Designing a nanobody against DNA polymerase III subunit delta

The target is DNA polymerase III subunit delta from Alphaproteobacteria, possibly a single domain of it: MSELFSLVAELRRPRLLIRAARAGLQEYNRNRDLKRLTRLADAPSPDRALRLLIEEEARIEATRKAGEAGYSLSRHIELLIAMMGELRLLPRPNGA

The starting binder is a 126-residue nanobody: QVQLQESGGGLVQAGGSLTLSCAVSGLTPLIVAFGWFRQAPGKEREFVAAIKVVGGSTYYTDSVKGRFTISRDNAKNTVFLQMNSLKPEDTAVYYCAAAEPFGGGGVRDPEEYDYWGQGTQVTVSS

Co-folded model of the target and the binder:
Amino acid sequence: MSELFSLVAELRRPRLLIRAARAGLQEYNRNRDLKRLTRLADAPSPDRALRLLIEEEARIEATRKAGEAGYSLSRHIELLIAMMGELRLLPRPNGA
Amino acid sequence: QVQLQESGGGLVQAGGSLTLSCAVSGLTPLIVAFGWFRQAPGKEREFVAAIKVVGGSTYYTDSVKGRFTISRDNAKNTVFLQMNSLKPEDTAVYYCAAAEPFGGGGVRDPEEYDYWGQGTQVTVSS
């Protein structure tokens, strides 16, 4: 929990990228989308999904910063959408 | 939904002090920053102060540095704005705001914040 929170709390990306991801979040369906994004047979738990997504998002962010020709804007946005969606499914730190 | 409720506003003489409180309730997503903004009649809402949850870094607009202090009480889910040496120009409705992760901008940008309170009036008389 706090490890995952720390990993995402300081994450910064270009504003246009974040706006696009937030706009797509309403249509996010974990059962449809996570199989493709994680390459697993079934949608993993939110904790496992978020860990895999963070790793892949970091990798694609590195390609964006390096200006690599293989960088895919649409895939980056899909990863950010899924990260936002899965983060909303994690247990909250207070037992409120 | 996160709900924010400000309190502690009121009428105060110039040179005086007020403490604003912002109670955070509801089913809470992960929140990474809290901010205070203010809006005087006929003016744009402006940044006052912010605090990041991780690390506790604080940020202030220049006109309030040294006079205002933002803080947070984790145990009570409450954010505070201590306002000292108040001036008539500080008169405004003060809003508490909270941000989810994945912000594209900075803590000073009101578009960074996803949840807003209803506001509390602060009036500083000369």
């Amino acid at each position: 929990m706090s490890e995952l929170f720390s990993l995402v709390a300081e994450l910064r990306r270009p504003r246009l990228l974040i706006r696009a991801a937030r706009a797509g979040l309403q249509e996010y369906n974990r059962n449809r989308d996570l199989k493709r994004l994680t390459r697993l047979a079934d949608a993993p738990s939110p904790d496992r999904a978020l860990r895999l997504l963070i790793e892949e998002e970091a990798r694609i962010e590195a390609t964006r910063k390096a200006g690599e020709a293989g960088y895919s804007l649409s895939r980056h946005i899909e990863l950010l959408i899924a990260m936002m969606g899965e983060l909303r499914l994690l247990p909250r730190p207070n037992g409120a | 939904q996160v709900q924010l409720q400000e309190s502690g506003g009121g009428l105060v003489q110039a040179g005086g002090s007020l403490t604003l409180s912002c109670a955070v309730s509801g089913l809470t997503p992960l929140i990474v920053a809290f901010g205070w903004f203010r809006q005087a009649p006929g003016k744009e809402r402006e940044f006052v102060a912010a605090i990041k949850v991780v690390g506790g870094s604080t940020y202030y607009t220049d006109s309030v540095k040294g006079r205002f202090t933002i803080s947070r009480d984790n145990a009570k889910n409450t954010v505070f704005l201590q306002m000292n040496s108040l001036k008539p120009e500080d008169t405004a409705v003060y809003y508490c705001a909270a941000a989810e992760p994945f912000g594209g901008g900075g803590v000073r940008d009101p578009e960074e914040y996803d949840y807003w309170g209803q506001g509390t009036q602060v009036t500083v008389s000369s």

Residues are numbered sequentially along each chain, without an antibody numbering scheme. All structures and binding effects here come from computation, not measurement.

The site is largely helical. The target's Phe5, Val8, Ala9, Leu11, Met83, Met84 and Leu87 form a hydrophobic patch, met at the start by the binder's Leu30 and Val32 in CDR1, Val53 and Val54 in CDR2, and Pro101 and Phe102 in CDR3. Nearby, the target's Arg15, Arg19 and Arg22 pair with acidic CDR3 residues. Each variant is built on the working design, the best so far, and compared with it. Mutations are always in the binder.

1. Predicted binding strength for I31D+D109A seems level with the starting design. In CDR1, Ile31 only grazes the target's Phe5, and aspartate remains similarly peripheral. In CDR3, Ala109 gives up a salt bridge to the target's Arg15. The pose shifts, and the binder's Leu30 trades Phe5 for Met84 and Arg88, so gains may offset losses. Neither mutation is kept.

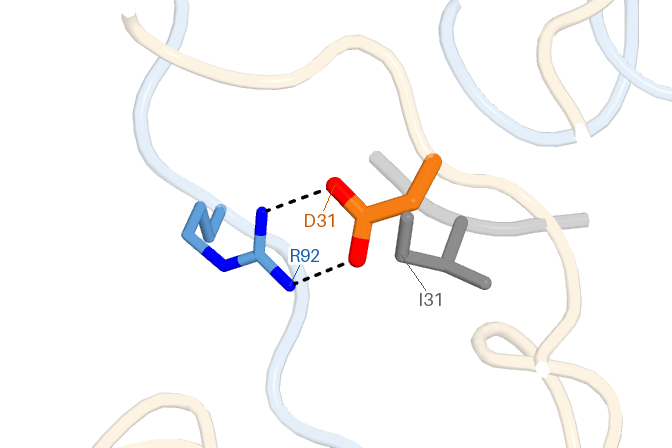
I31D near the target's Arg92, with the old side chain gray, the new one orange and target residues blue. Throughout, dashed lines are the polar contacts of just the one model drawn; the discussion ignores those that don't recur across predictions.

2. P29L+V32G+P101G+F102Y probably leaves the binder holding the target less tightly, by prediction. No reliable pose emerges, so only the old contacts can guide us. The glycines remove side chains that rest on the target's Phe5, Ala9, Val8 and Leu87, while Tyr102 brings a hydroxyl to a hydrophobic spot. Any of these could be costly, and none is carried forward.

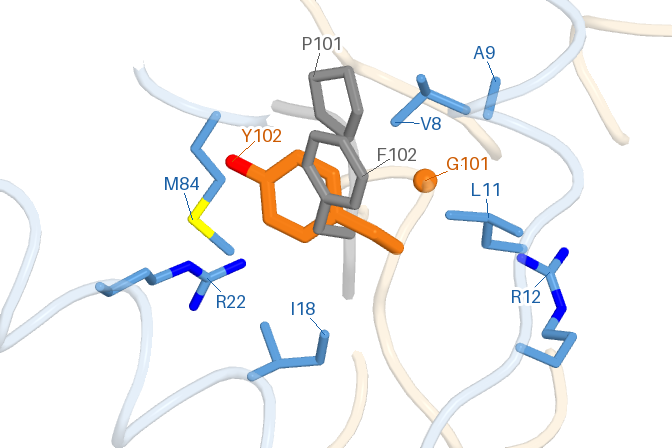
F102Y and P101G with the target's Val8, Leu11, Arg22 and Met84.

3. For P101V+G105Y+D109P+E111D, the computed verdict is stabilizing for binding. All four lie in CDR3, and the pose shifts. Val101 keeps proline's contacts with the target's Val8 and Leu87 and adds Met84, though the backbone hydrogen bond to Arg22 goes. Tyr105 exchanges a backbone hydrogen bond to Arg12 for packing against Ala9 and Glu10. Positions 109 and 111 lose their salt bridges, with Asp111 making a backbone hydrogen bond to Arg15 instead. Extra buried surface may outweigh the lost charge pairs, but no single mutation can take the credit. This becomes the working design.

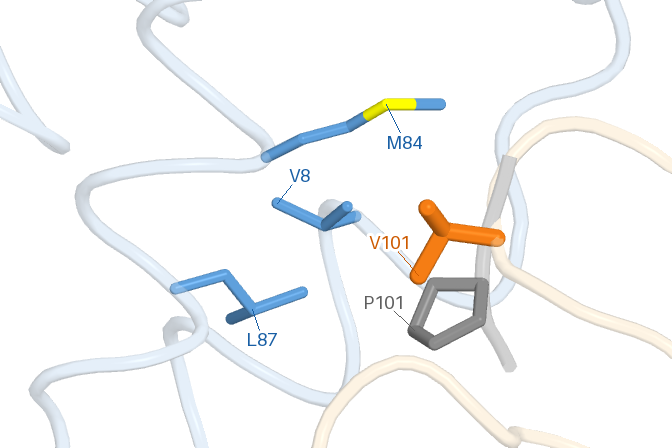
P101V with the target's Val8, Met84 and Leu87.

4. The binder with G103W+P110A is expected to bind more avidly than the working design. Gly103 in CDR3 hardly reaches the target, whereas tryptophan lies against its Arg15 and Ile18. A broad aromatic ring suits both an aliphatic side chain and the long stem of an arginine. Position 110 makes no lasting contact either way, so Trp103 is the likelier cause, although an effect of Ala110 on loop shape is possible. Both are carried forward.

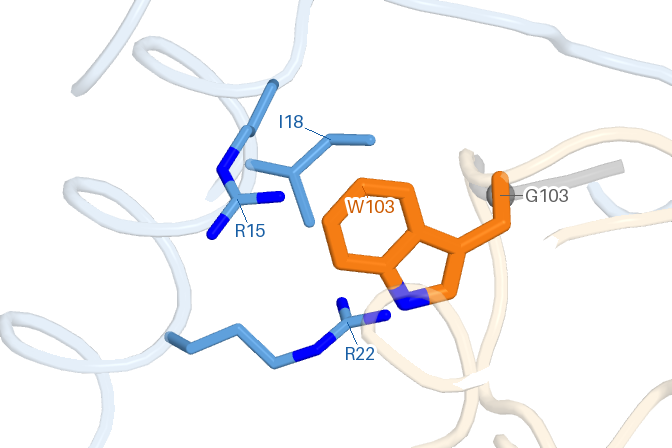
G103W with the target's Arg15, Ile18 and Arg22.

5. Here E100D+V101P+W103G+G104P sharply lowers predicted binding, and the pose becomes uncertain. The variant removes the tryptophan, restores proline at 101 and shortens Glu100, which pairs with the target's Arg22. Proline at 104 also restricts the CDR3 backbone. These effects cannot be separated, and the working design stands.

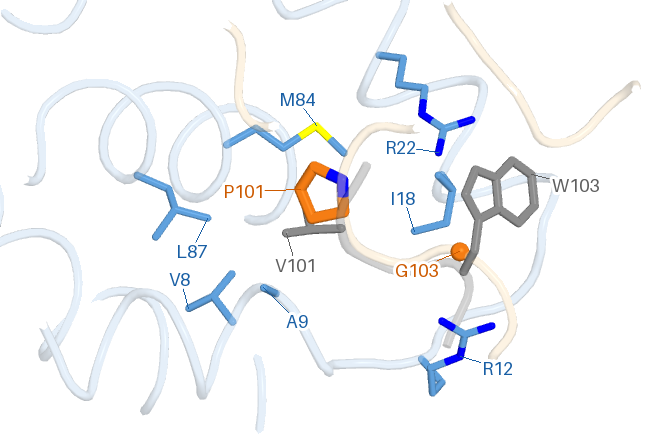
V101P and W103G with the target's Val8, Ile18, Arg22 and Met84.

6. Computed binding strength for P29V seems far below that of the working design. Pro29 in CDR1 packs against the target's Arg88 and Arg92, while valine offers only a backbone hydrogen bond to Arg92. The binder's Leu30 also loses Leu87, Val101 loses Val8, and Phe102 loses a backbone hydrogen bond to Arg13. A short, branched side chain may seat CDR1 poorly and so disturb CDR3. Proline stays.

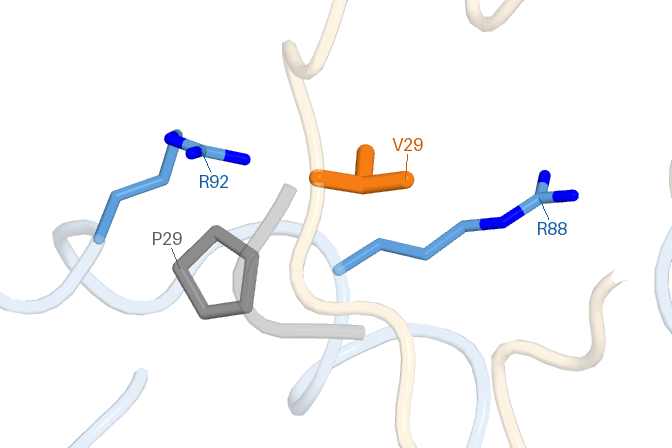
P29V near the target's Arg88 and Arg92, with the old binder laid onto the new pose.

7. D111T probably leaves the binder attached much less tightly in the model. In the working design, Asp111 now forms a salt bridge with the target's Arg15. Neutral threonine manages only a backbone hydrogen bond there, and the binder's Tyr105 loses contact with Ala9. This suggests that a negative charge matters beside this arginine, and aspartate is retained.

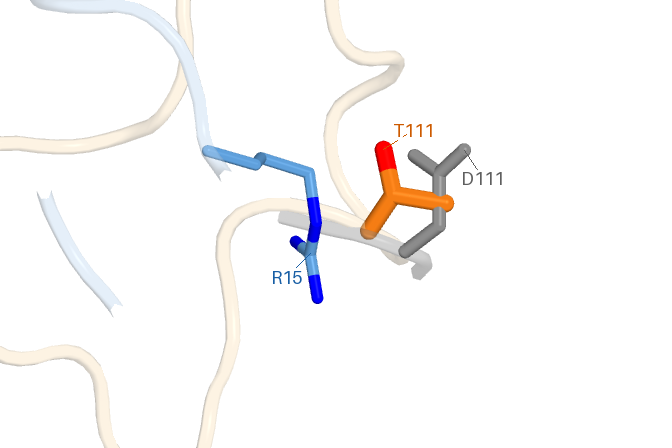
D111T beside the target's Arg15, with the old binder laid onto the new pose.

8. For T28S+V101D, the predicted verdict is strongly destabilizing, with no dependable pose. Thr28 in CDR1 merely brushes the target's Arg92, but Val101 sits against Val8 and Met84. Burying a carboxylate there would strip away its water, which makes V101D the more plausible cause. Both mutations are dropped.

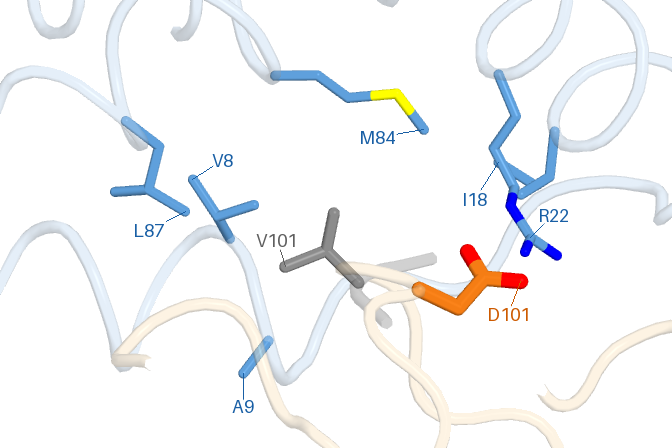
V101D with the target's Val8, Arg22, Met84 and Leu87.

9. The binder with G104V is expected to bind far less avidly, and it cannot be placed with confidence. Gly104 only skims the target's Leu11 and Arg12, so lost contacts explain little. CDR3 may need backbone angles that glycine adopts easily, or there may be no room for a side chain. Glycine stays.

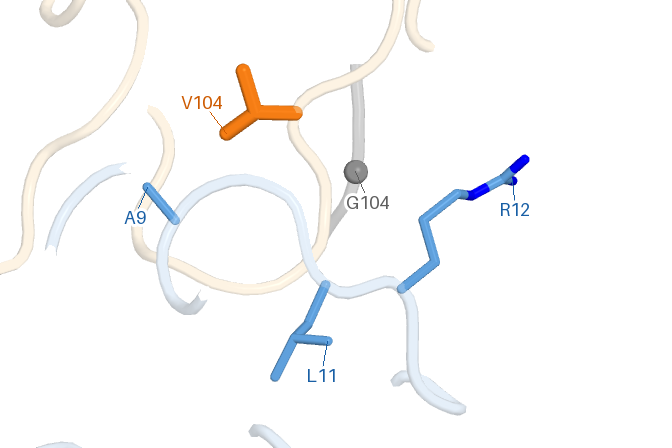
G104V with the target's Ala9, Leu11 and Arg12.

10. Here L27Q+F102W greatly lowers computed binding and leaves the pose unresolved. Phe102 nestles among the target's Val8, Leu11, Ile18, Leu80, Met83 and Met84, and its backbone hydrogen bonds to that of Arg13. Tryptophan may be too large for this pocket. However, Gln27 also replaces a CDR1 leucine that touches Ala96, so the cause is not isolated. Neither is kept.

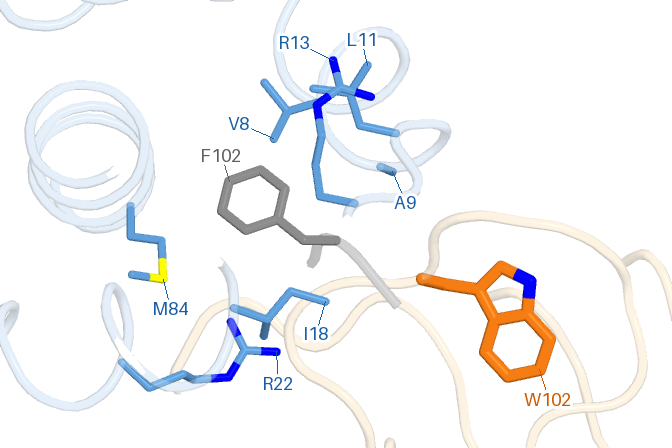
F102W among the target's Val8, Leu11, Ile18 and Met84, with the variant laid onto the earlier design's pose.

11. Predicted binding strength for E100V seems much lower than for the working design, and the pose is doubtful. Glu100 both lies along the target's Arg22 and forms a salt bridge with it. Valine has neither the reach nor the charge, which likely explains the loss. Glutamate stays.

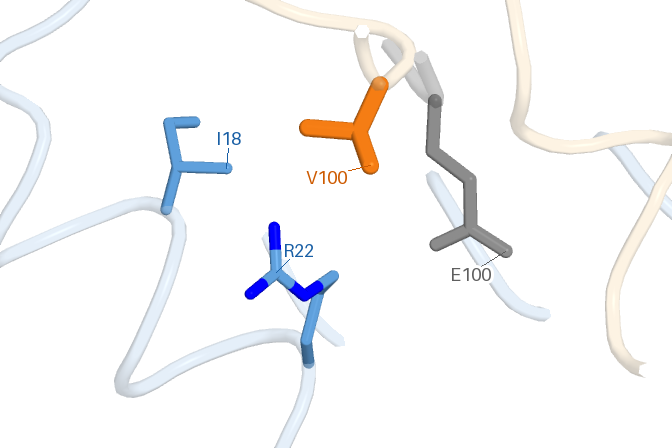
E100V with the target's Ile18 and Arg22.

12. G104F probably leaves the modelled binder holding on far less tightly, without a trustworthy pose. An aromatic ring near the target's Leu11 and Arg12 fares as valine does, although tryptophan is accommodated next door at 103. This strengthens the inference that the loop needs glycine here, and the mutation is discarded.

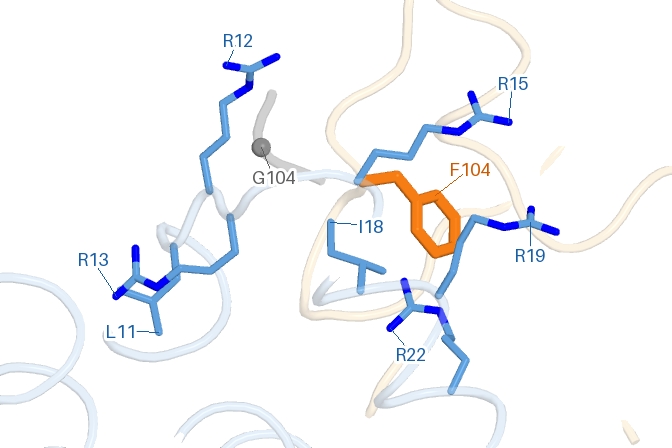
G104F near the target's Leu11, Arg12 and Arg15, with the variant laid onto the earlier design's pose.

13. For L27I+G104F, the computed verdict is strongly destabilizing, and the pose is again uncertain. Leu27 touches the target's Ala96 and makes a backbone hydrogen bond to Arg92. Since G104F alone produces a large loss, we learn only that Ile27 does not rescue it. The working design is unchanged.

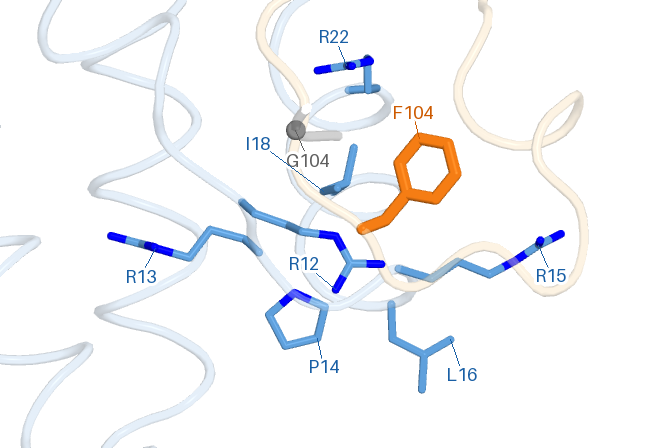
G104F near the target's Arg12, Arg13 and Arg15, with the variant laid onto the earlier design's pose.

14. The binder with I31R+V101L+D111Y+D114S is predicted to bind much less avidly, with no settled pose. It gives up the acids that pair with the target's Arg15 and Arg22, adds a positive charge facing an arginine-rich target, and enlarges the side chain against Val8 and Met84. Poorer charge matching is a reasonable explanation, consistent with D111T. All four are dropped.

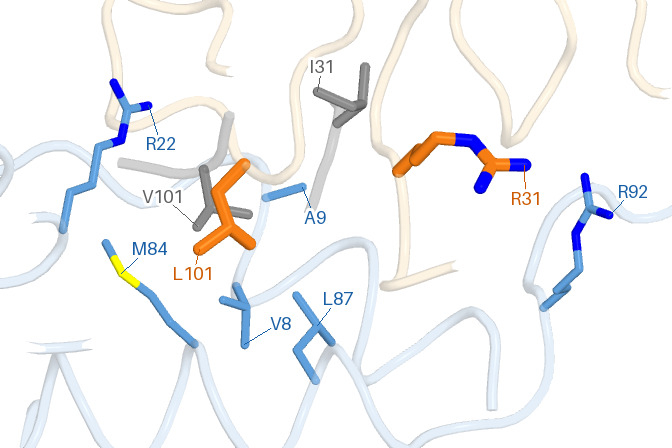
V101L and I31R with the target's Val8, Met84, Leu87 and Arg92.

15. Here P29Y raises predicted binding. Proline touches the target's Arg88 and Arg92, while tyrosine keeps Arg92 and extends to Phe5, Leu87 and Leu90. The ring apparently covers hydrophobic surface that proline and valine cannot reach. Elsewhere, the binder's Val101 regains Leu87 and Asp111 adds a salt bridge to Arg19, though Phe102 loses Val8 and Tyr105 loses Glu10. Tyr29 joins the working design.

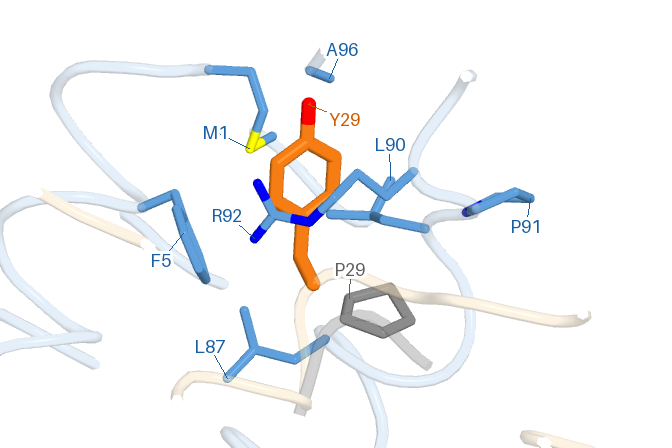
P29Y with the target's Phe5, Leu87, Leu90 and Arg92.

16. Computed binding strength for L30F seems far lower than for the working design, and no convincing pose is found. Leu30 in CDR1 fits against the target's Met84, Leu87 and Arg88. Phenylalanine is also hydrophobic but is larger and more rigid, so shape is the likely problem. Leucine stays.

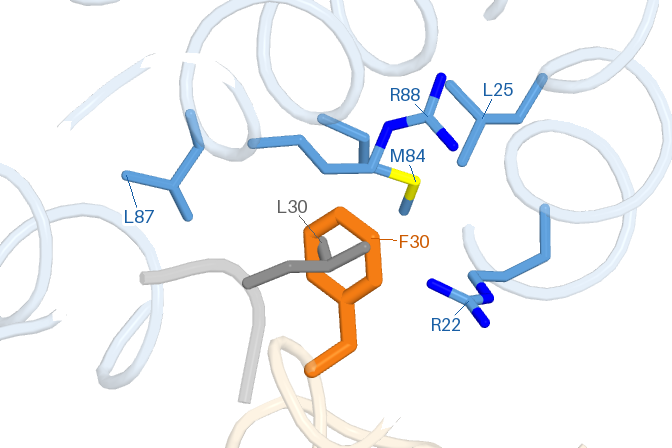
L30F with the target's Met84, Leu87 and Arg88.

The best design overall is variant 15, which carries P29Y+P101V+G103W+G105Y+D109P+P110A+E111D. It is predicted to bind far better than the start, and its interface is modelled with confidence.

Its sequence is: QVQLQESGGGLVQAGGSLTLSCAVSGLTYLIVAFGWFRQAPGKEREFVAAIKVVGGSTYYTDSVKGRFTISRDNAKNTVFLQMNSLKPEDTAVYYCAAAEVFWGYGVRPADEYDYWGQGTQVTVSS

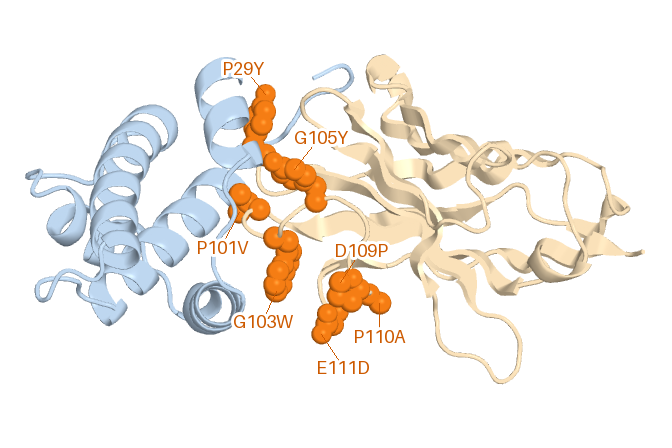
The final complex, with the target pale blue, the binder pale orange and side chains that differ from the start as orange spheres.

The predictions favor a binder that covers the target's hydrophobic patch with closely fitted side chains. In CDR1, that means tyrosine at 29 reaching Phe5, Leu87 and Leu90, and leucine at 30 against Met84, Leu87 and Arg88. In CDR3, it means valine at 101 on Val8, Met84 and Leu87, and phenylalanine at 102 in the pocket lined by Leu11, Ile18, Leu80, Met83 and Met84. Tryptophan at 103 lies across Arg15, Ile18 and Arg19, although the choices at 101 to 103 rest on combined mutations. The binder's Val32, Val53 and Val54 complete the cover over Phe5.

Around this core, the predictions favor acids facing the target's arginines: Glu100 and Asp114 for Arg22, Asp111 for Arg15 and Arg19, and Glu112 for Arg15. They argue most directly against losing the charge at 100 or 111, replacing Gly104, and placing valine at 29 or phenylalanine at 30. More tentatively, they disfavor a charge at 101 or a larger ring at 102.